Student: How does a nanobody grip a surface that mixes greasy side chains, acidic groups and strand backbone in need of hydrogen bonds? That is the problem at this site on a DUF1353 domain-containing protein.

Target: MSRQTGSSSNWYIRRGDGYLTTSEIAWEIGAKGSGLFLYVPPGFAFDVSIPRWAGWIFDRHDPRYLKAAALHDYALHRLGWGRVSAAAPFSEALRAAGVSRIRRLAMVLAVTIHKWR

Starting nanobody: EVQLLESGGGEVQPGGSLRLSCAASGFTLSDYITSWYRQAPGKQREWVSTIFELGTTRYAESVKGRFTISRDNAKNTLYLQMSSLRAEDTAVYYCARARERHPVFYGPASIDVWGQGTLVTVKP

Predicted structure:
Amino acid sequence: MSRQTGSSSNWYIRRGDGYLTTSEIAWEIGAKGSGLFLYVPPGFAFDVSIPRWAGWIFDRHDPRYLKAAALHDYALHRLGWGRVSAAAPFSEALRAAGVSRIRRLAMVLAVTIHKWR
Amino acid sequence: EVQLLESGGGEVQPGGSLRLSCAASGFTLSDYITSWYRQAPGKQREWVSTIFELGTTRYAESVKGRFTISRDNAKNTLYLQMSSLRAEDTAVYYCARARERHPVFYGPASIDVWGQGTLVTVKP
Repeated sequence: MSRQTGSSSNWYIRRGDGYLTTSEIAWEIGAKGSGLFLYVPPGFAFDVSIPRWAGWIFDRHDPRYLKAAALHDYALHRLGWGRVSAAAPFSEALRAAGVSRIRRLAMVLAVTIHKWR
Repeated sequence: EVQLLESGGGEVQPGGSLRLSCAASGFTLSDYITSWYRQAPGKQREWVSTIFELGTTRYAESVKGRFTISRDNAKNTLYLQMSSLRAEDTAVYYCARARERHPVFYGPASIDVWGQGTLVTVKP
């Protein structure tokens, strides 16, 4: 169950092996209170790309990873951020979703080091 | 010509309320991410609130729970409802529009249109 309660977690739908956003995501970045946001529009296709060797450890369909993946993919592929820069919102979103510190570190390292699509 | 014109500022007592308006012309307000900023004398311009294209709202921590951003698409007008006003809310309030309809990211550097500002004074 997500940490968010209420009507539903309806910001995405599954499309094949990936996902598609169905609502906007506005994630504050930089200095708190700066009003600087990473904005992901609806209709953005994303997935959680996990190296084959890590697939038995990480479930790429775990709901806790999806917003982090959407932010990371958008920053990396649409905004043209470097892998280290794109890892920042990825890490923040994983923490907000309750992903453990050790798992977050492993996932952040993976997205920073490996050629990610 | 793209323009933003703020109104509704004035003097209020602490704990009072005001509603600021920002009339947009030359573009459709709901197609853009729009924000309120404020600048107190001698201070840097400070972010207050943002409303995103589909209506998601975000607030600075200092105003959360007291201020509400909204828009009326039929009137092409952005609003800031301010309540429980405090002396530290005294500032010139500006509305602002993003340069692009679908910006790469949104923040102060992505704004190309500012209003002239409307002064809000909360008496000590």

Tutor: It has to cover nonpolar surface while replacing the water that polar groups lose. Every binding effect we discuss, like every structure, is computed rather than measured. Each design faces the incumbent, the best so far, and numbering is sequential along each chain, with no antibody scheme.

Student: I only have budget for mutations that improve binding. Does F52I, in the binder's CDR2, qualify?

Tutor: It doesn't; predicted binding drops sharply. F52 rests against the target's A26, F37 and Y39, and the isoleucine design has no reliable pose. A branched side chain probably cannot cover that patch as a flat ring does.

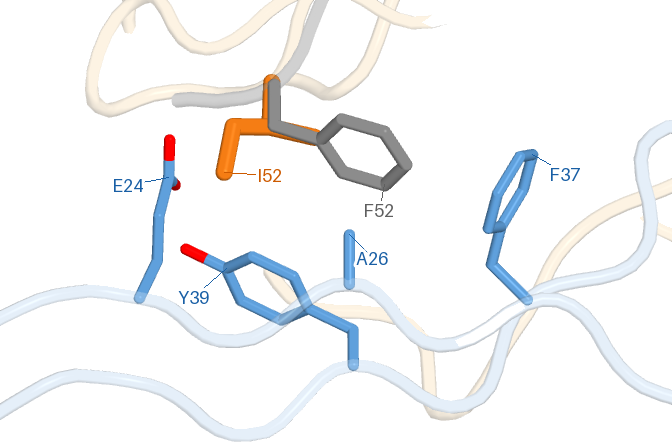
F52I overlaid on the incumbent's pose, with the old side chain gray, the new one orange and target A26, F37 and Y39 blue. Only one of the repeated predictions is pictured each time, with dashes for its possible hydrogen bonds; the text follows the consensus of the predictions, so the two can differ.

Student: What is the expected outcome of F105L, in CDR3?

Tutor: Probably much diminished binding. F105 leans on the target's L36, while the leucine design cannot be placed with confidence. Leucine is hydrophobic too, so that contact alone doesn't explain the loss.

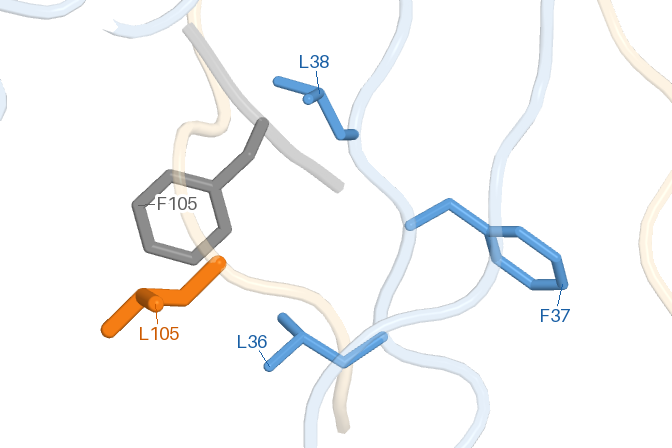
F105L overlaid on the incumbent's pose, beside target L36, F37 and L38.

Student: Does F105Y leave binding intact?

Tutor: No, it is predicted to impair binding badly, and the pose becomes uncertain. Tyrosine keeps the ring that meets target L36 but adds a hydroxyl, which may be costly in nonpolar surroundings.

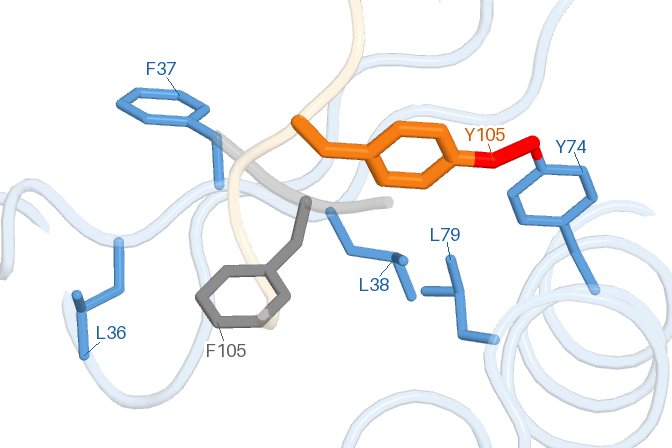
F105Y with target L36, L38, Y74 and L79.

Student: How would Y106P change the interaction?

Tutor: It would be expected to weaken it greatly. Y106 touches target F37, and their backbones share a hydrogen bond. Proline lacks an amide hydrogen and constrains the chain, plausibly spoiling that pairing, though no dependable pose emerges to show it.

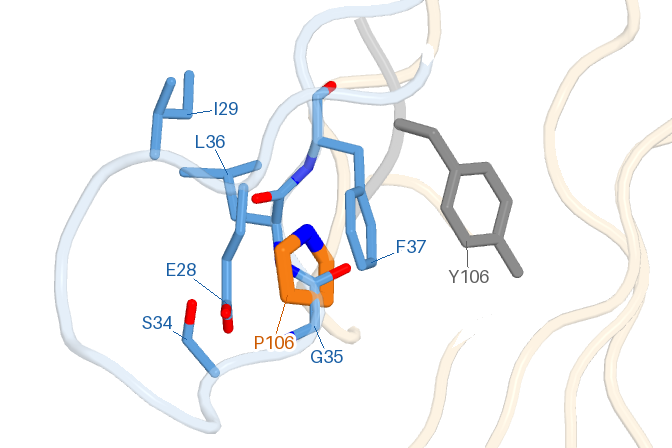
Y106P overlaid on the incumbent's pose, near target G35, L36 and F37.

Student: Is the R58T design a poorer binder than the incumbent?

Tutor: Yes, poorer in the prediction. R58 hydrogen-bonds to the backbone of target A26 and lies against F37. The threonine design has no settled placement; its side chain is probably too short for both jobs.

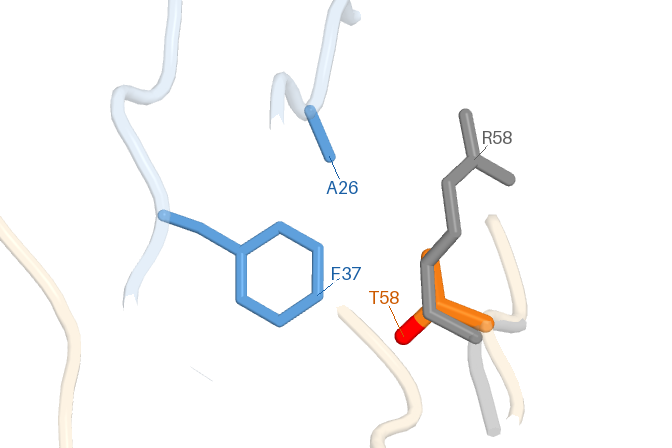
R58T with target A26 and F37.

Student: Give a verdict on P108N: tighter, looser or the same?

Tutor: About the same, as modelled. P108 only grazes target S34, and asparagine makes no lasting contact, so little seems at stake. Proline stays.

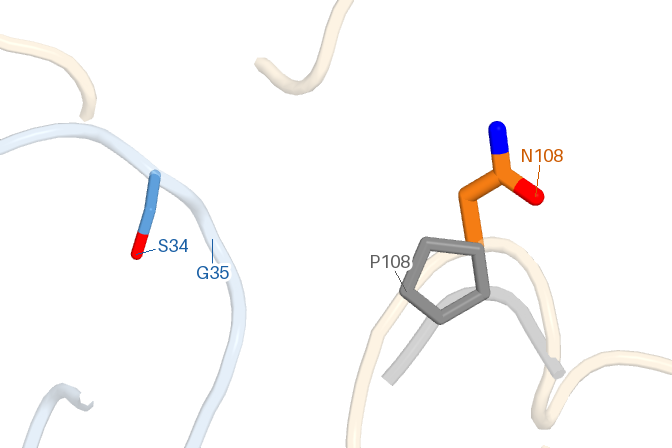
P108N near target S34 and G35.

Student: Does R58I earn a place in my budget?

Tutor: It doesn't; computed binding falls steeply, with no trustworthy pose. Isoleucine's side chain cannot replace arginine's hydrogen bond to target A26, and hydrophobicity near F37 apparently doesn't compensate. Like threonine, it lacks arginine's reach.

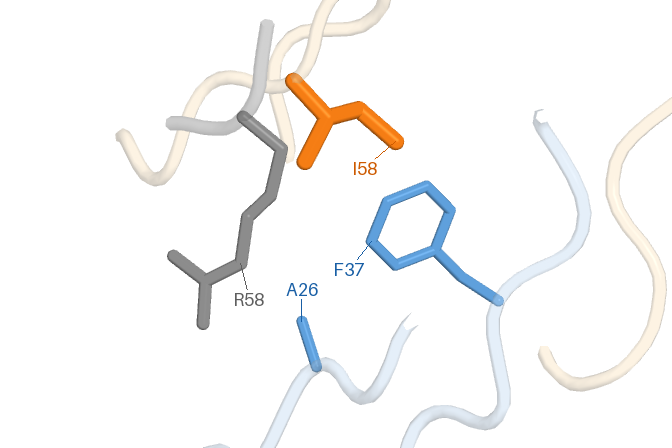
R58I with target A26 and F37.

Student: What should I expect from F105V?

Tutor: Probably improved binding, and this prediction makes it the incumbent. Valine keeps phenylalanine's contact with target L36. Since leucine fares badly, valine's compact shape, branched next to the backbone, may be what fits, but the contacts don't settle it.

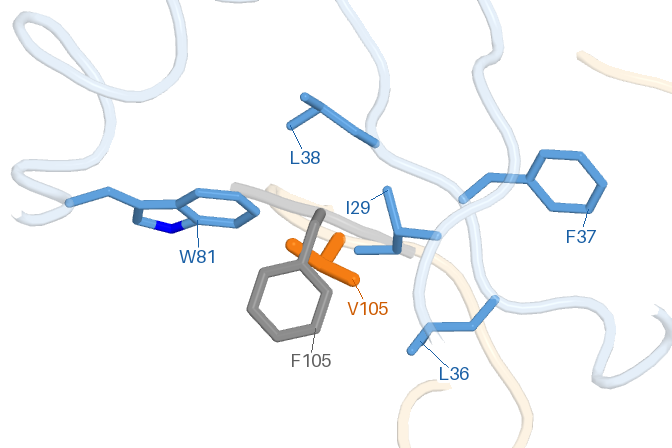
F105V among target I29, L36, L38 and W81.

Student: Does V105T then leave binding intact?

Tutor: No, predicted binding suffers heavily, and the pose is unresolved. Threonine has nearly valine's shape, with a hydroxyl replacing a methyl. As with tyrosine, this suggests that polarity is unwelcome beside target L36. Valine stays.

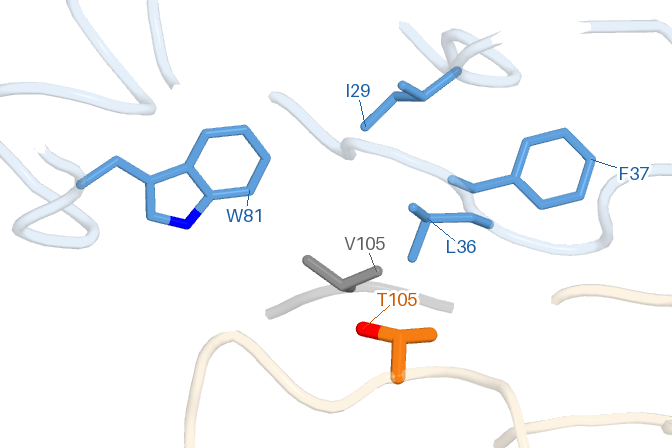
V105T among target I29, L36, F37 and W81.

Student: How would T56V, in CDR2, change the interaction?

Tutor: It likely wouldn't, by the prediction. Threonine's side-chain hydrogen bond to target E24 disappears, but valine keeps the backbone bond and the packing there. The hydroxyl looks dispensable, though without a gain T56 remains.

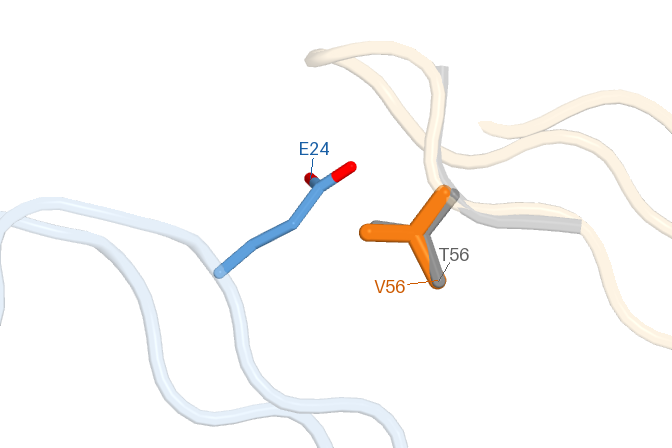
T56V beside target E24.

Student: Is the F52W design a poorer binder than the incumbent?

Tutor: Yes, it is modelled as poorer. Tryptophan still covers target A26, F37 and Y39, but binder L54 and G55 lose their backbone hydrogen bonds to target E24. The larger ring may nudge CDR2 out of position.

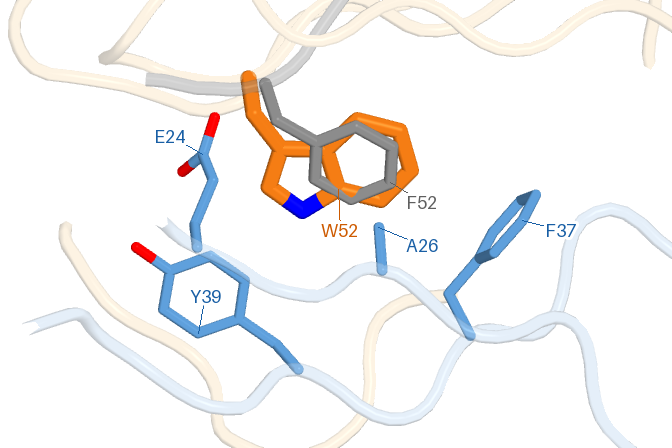
F52W with target E24, A26, F37 and Y39.

Student: Your verdict on E53L: tighter, looser or the same?

Tutor: Tighter, by prediction, so L53 joins V105 in the incumbent. In the preceding incumbent, E53 merely brushes target E24 and Y39. Leucine nestles against Y39 and bonds to E24 through its backbone, while binder V104 gains a backbone-to-backbone hydrogen bond with Y39. Removing a negative charge near E24 and adding nonpolar contact may both help.

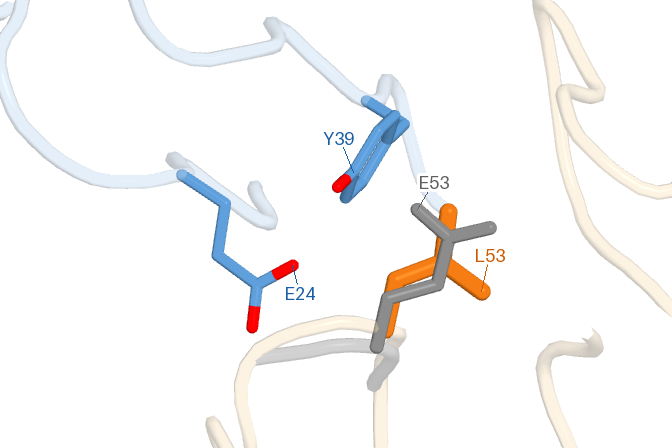
E53L with target E24 and Y39.

Student: Does V104I, in CDR3, qualify for my budget?

Tutor: It doesn't; predicted binding is flat. Isoleucine preserves valine's backbone bond with target Y39 and contact with L79, and also reaches Y74. That extra nonpolar contact apparently buys little, so the incumbent stands.

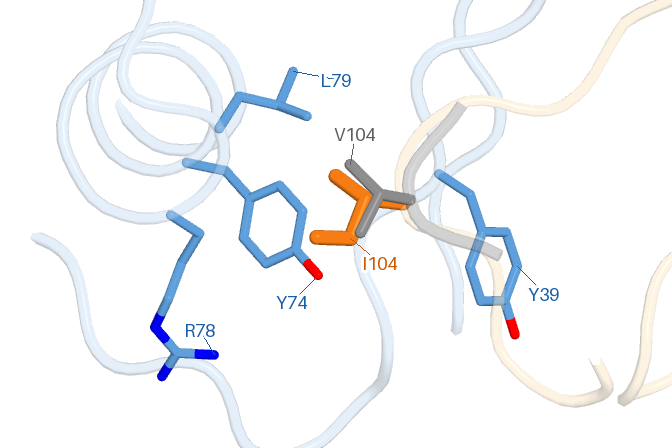
V104I with target Y39, Y74, R78 and L79.

Student: What is the expected outcome of V104H?

Tutor: Probably much improved binding, and the prediction makes this the incumbent. Histidine keeps the backbone bond with target Y39 and the contact with L79, and both touches and hydrogen-bonds to Y74. Isoleucine touches Y74 without benefit, so the new bond is the likely difference, perhaps helped by the flat ring.

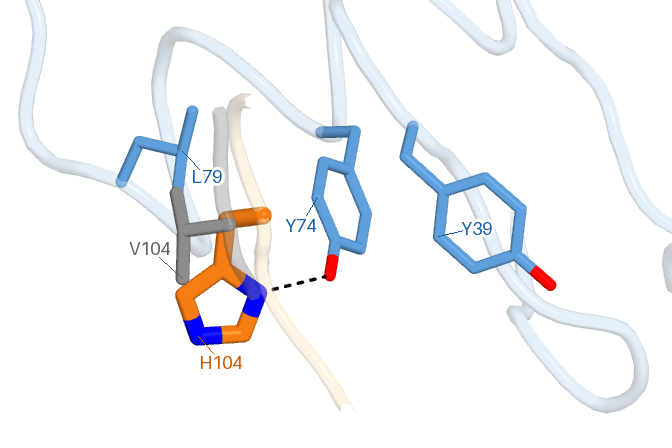
V104H with target Y39, Y74 and L79.

Student: Does G55Y leave binding intact?

Tutor: Yes, computed binding is essentially untouched. Tyrosine retains glycine's backbone bond to target E24, but its ring adds no contact, and binder L53 loses its packing against target Y39. Glycine stays.

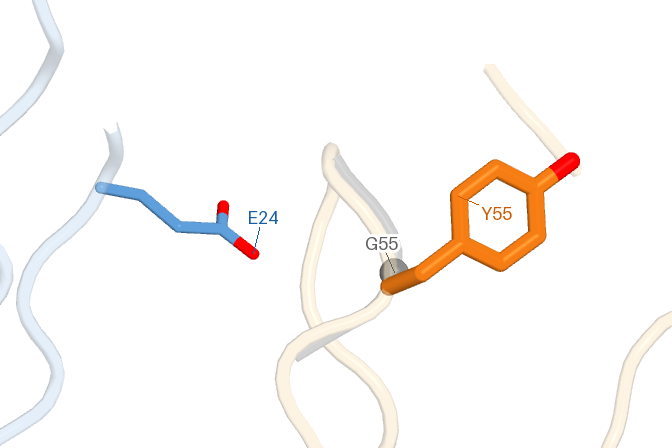
G55Y beside target E24.

Student: Which design comes out best overall?

Tutor: The one carrying E53L, V104H and F105V, which is predicted to bind far better than the start, with a confidently modelled interface.

Its sequence: EVQLLESGGGEVQPGGSLRLSCAASGFTLSDYITSWYRQAPGKQREWVSTIFLLGTTRYAESVKGRFTISRDNAKNTLYLQMSSLRAEDTAVYYCARARERHPHVYGPASIDVWGQGTLVTVKP

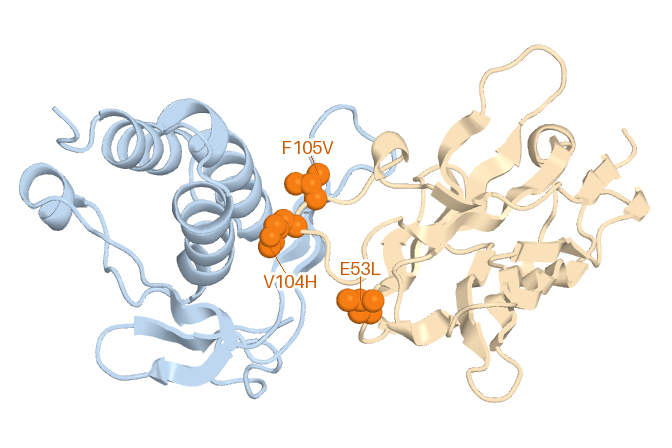
The whole final complex, target pale blue and binder pale orange, with the side chains from E53L, V104H and F105V as orange spheres.

Student: So what does this target want from a binder?

Tutor: The predictions favor backbone pairing surrounded by well-fitted side chains. Binder positions 104 and 106 pair with the target strand at Y39 and F37, while the CDR2 backbone from 53 to 56 bonds to target E24. The binder's framework W47, never varied here, covers target G33 to G35 and F37.

Among binder side chains, they favor phenylalanine at 52, nonpolar leucine at 53, long, hydrogen-bonding arginine at 58, histidine at 104 to bond with target Y74, and compact, nonpolar valine at 105. Positions 55, 56 and 108 tolerate the mutations tried, without gain. The predictions argue against isoleucine or a larger ring at 52, short branched residues at 58, leucine or a hydroxyl at 105, and proline at 106.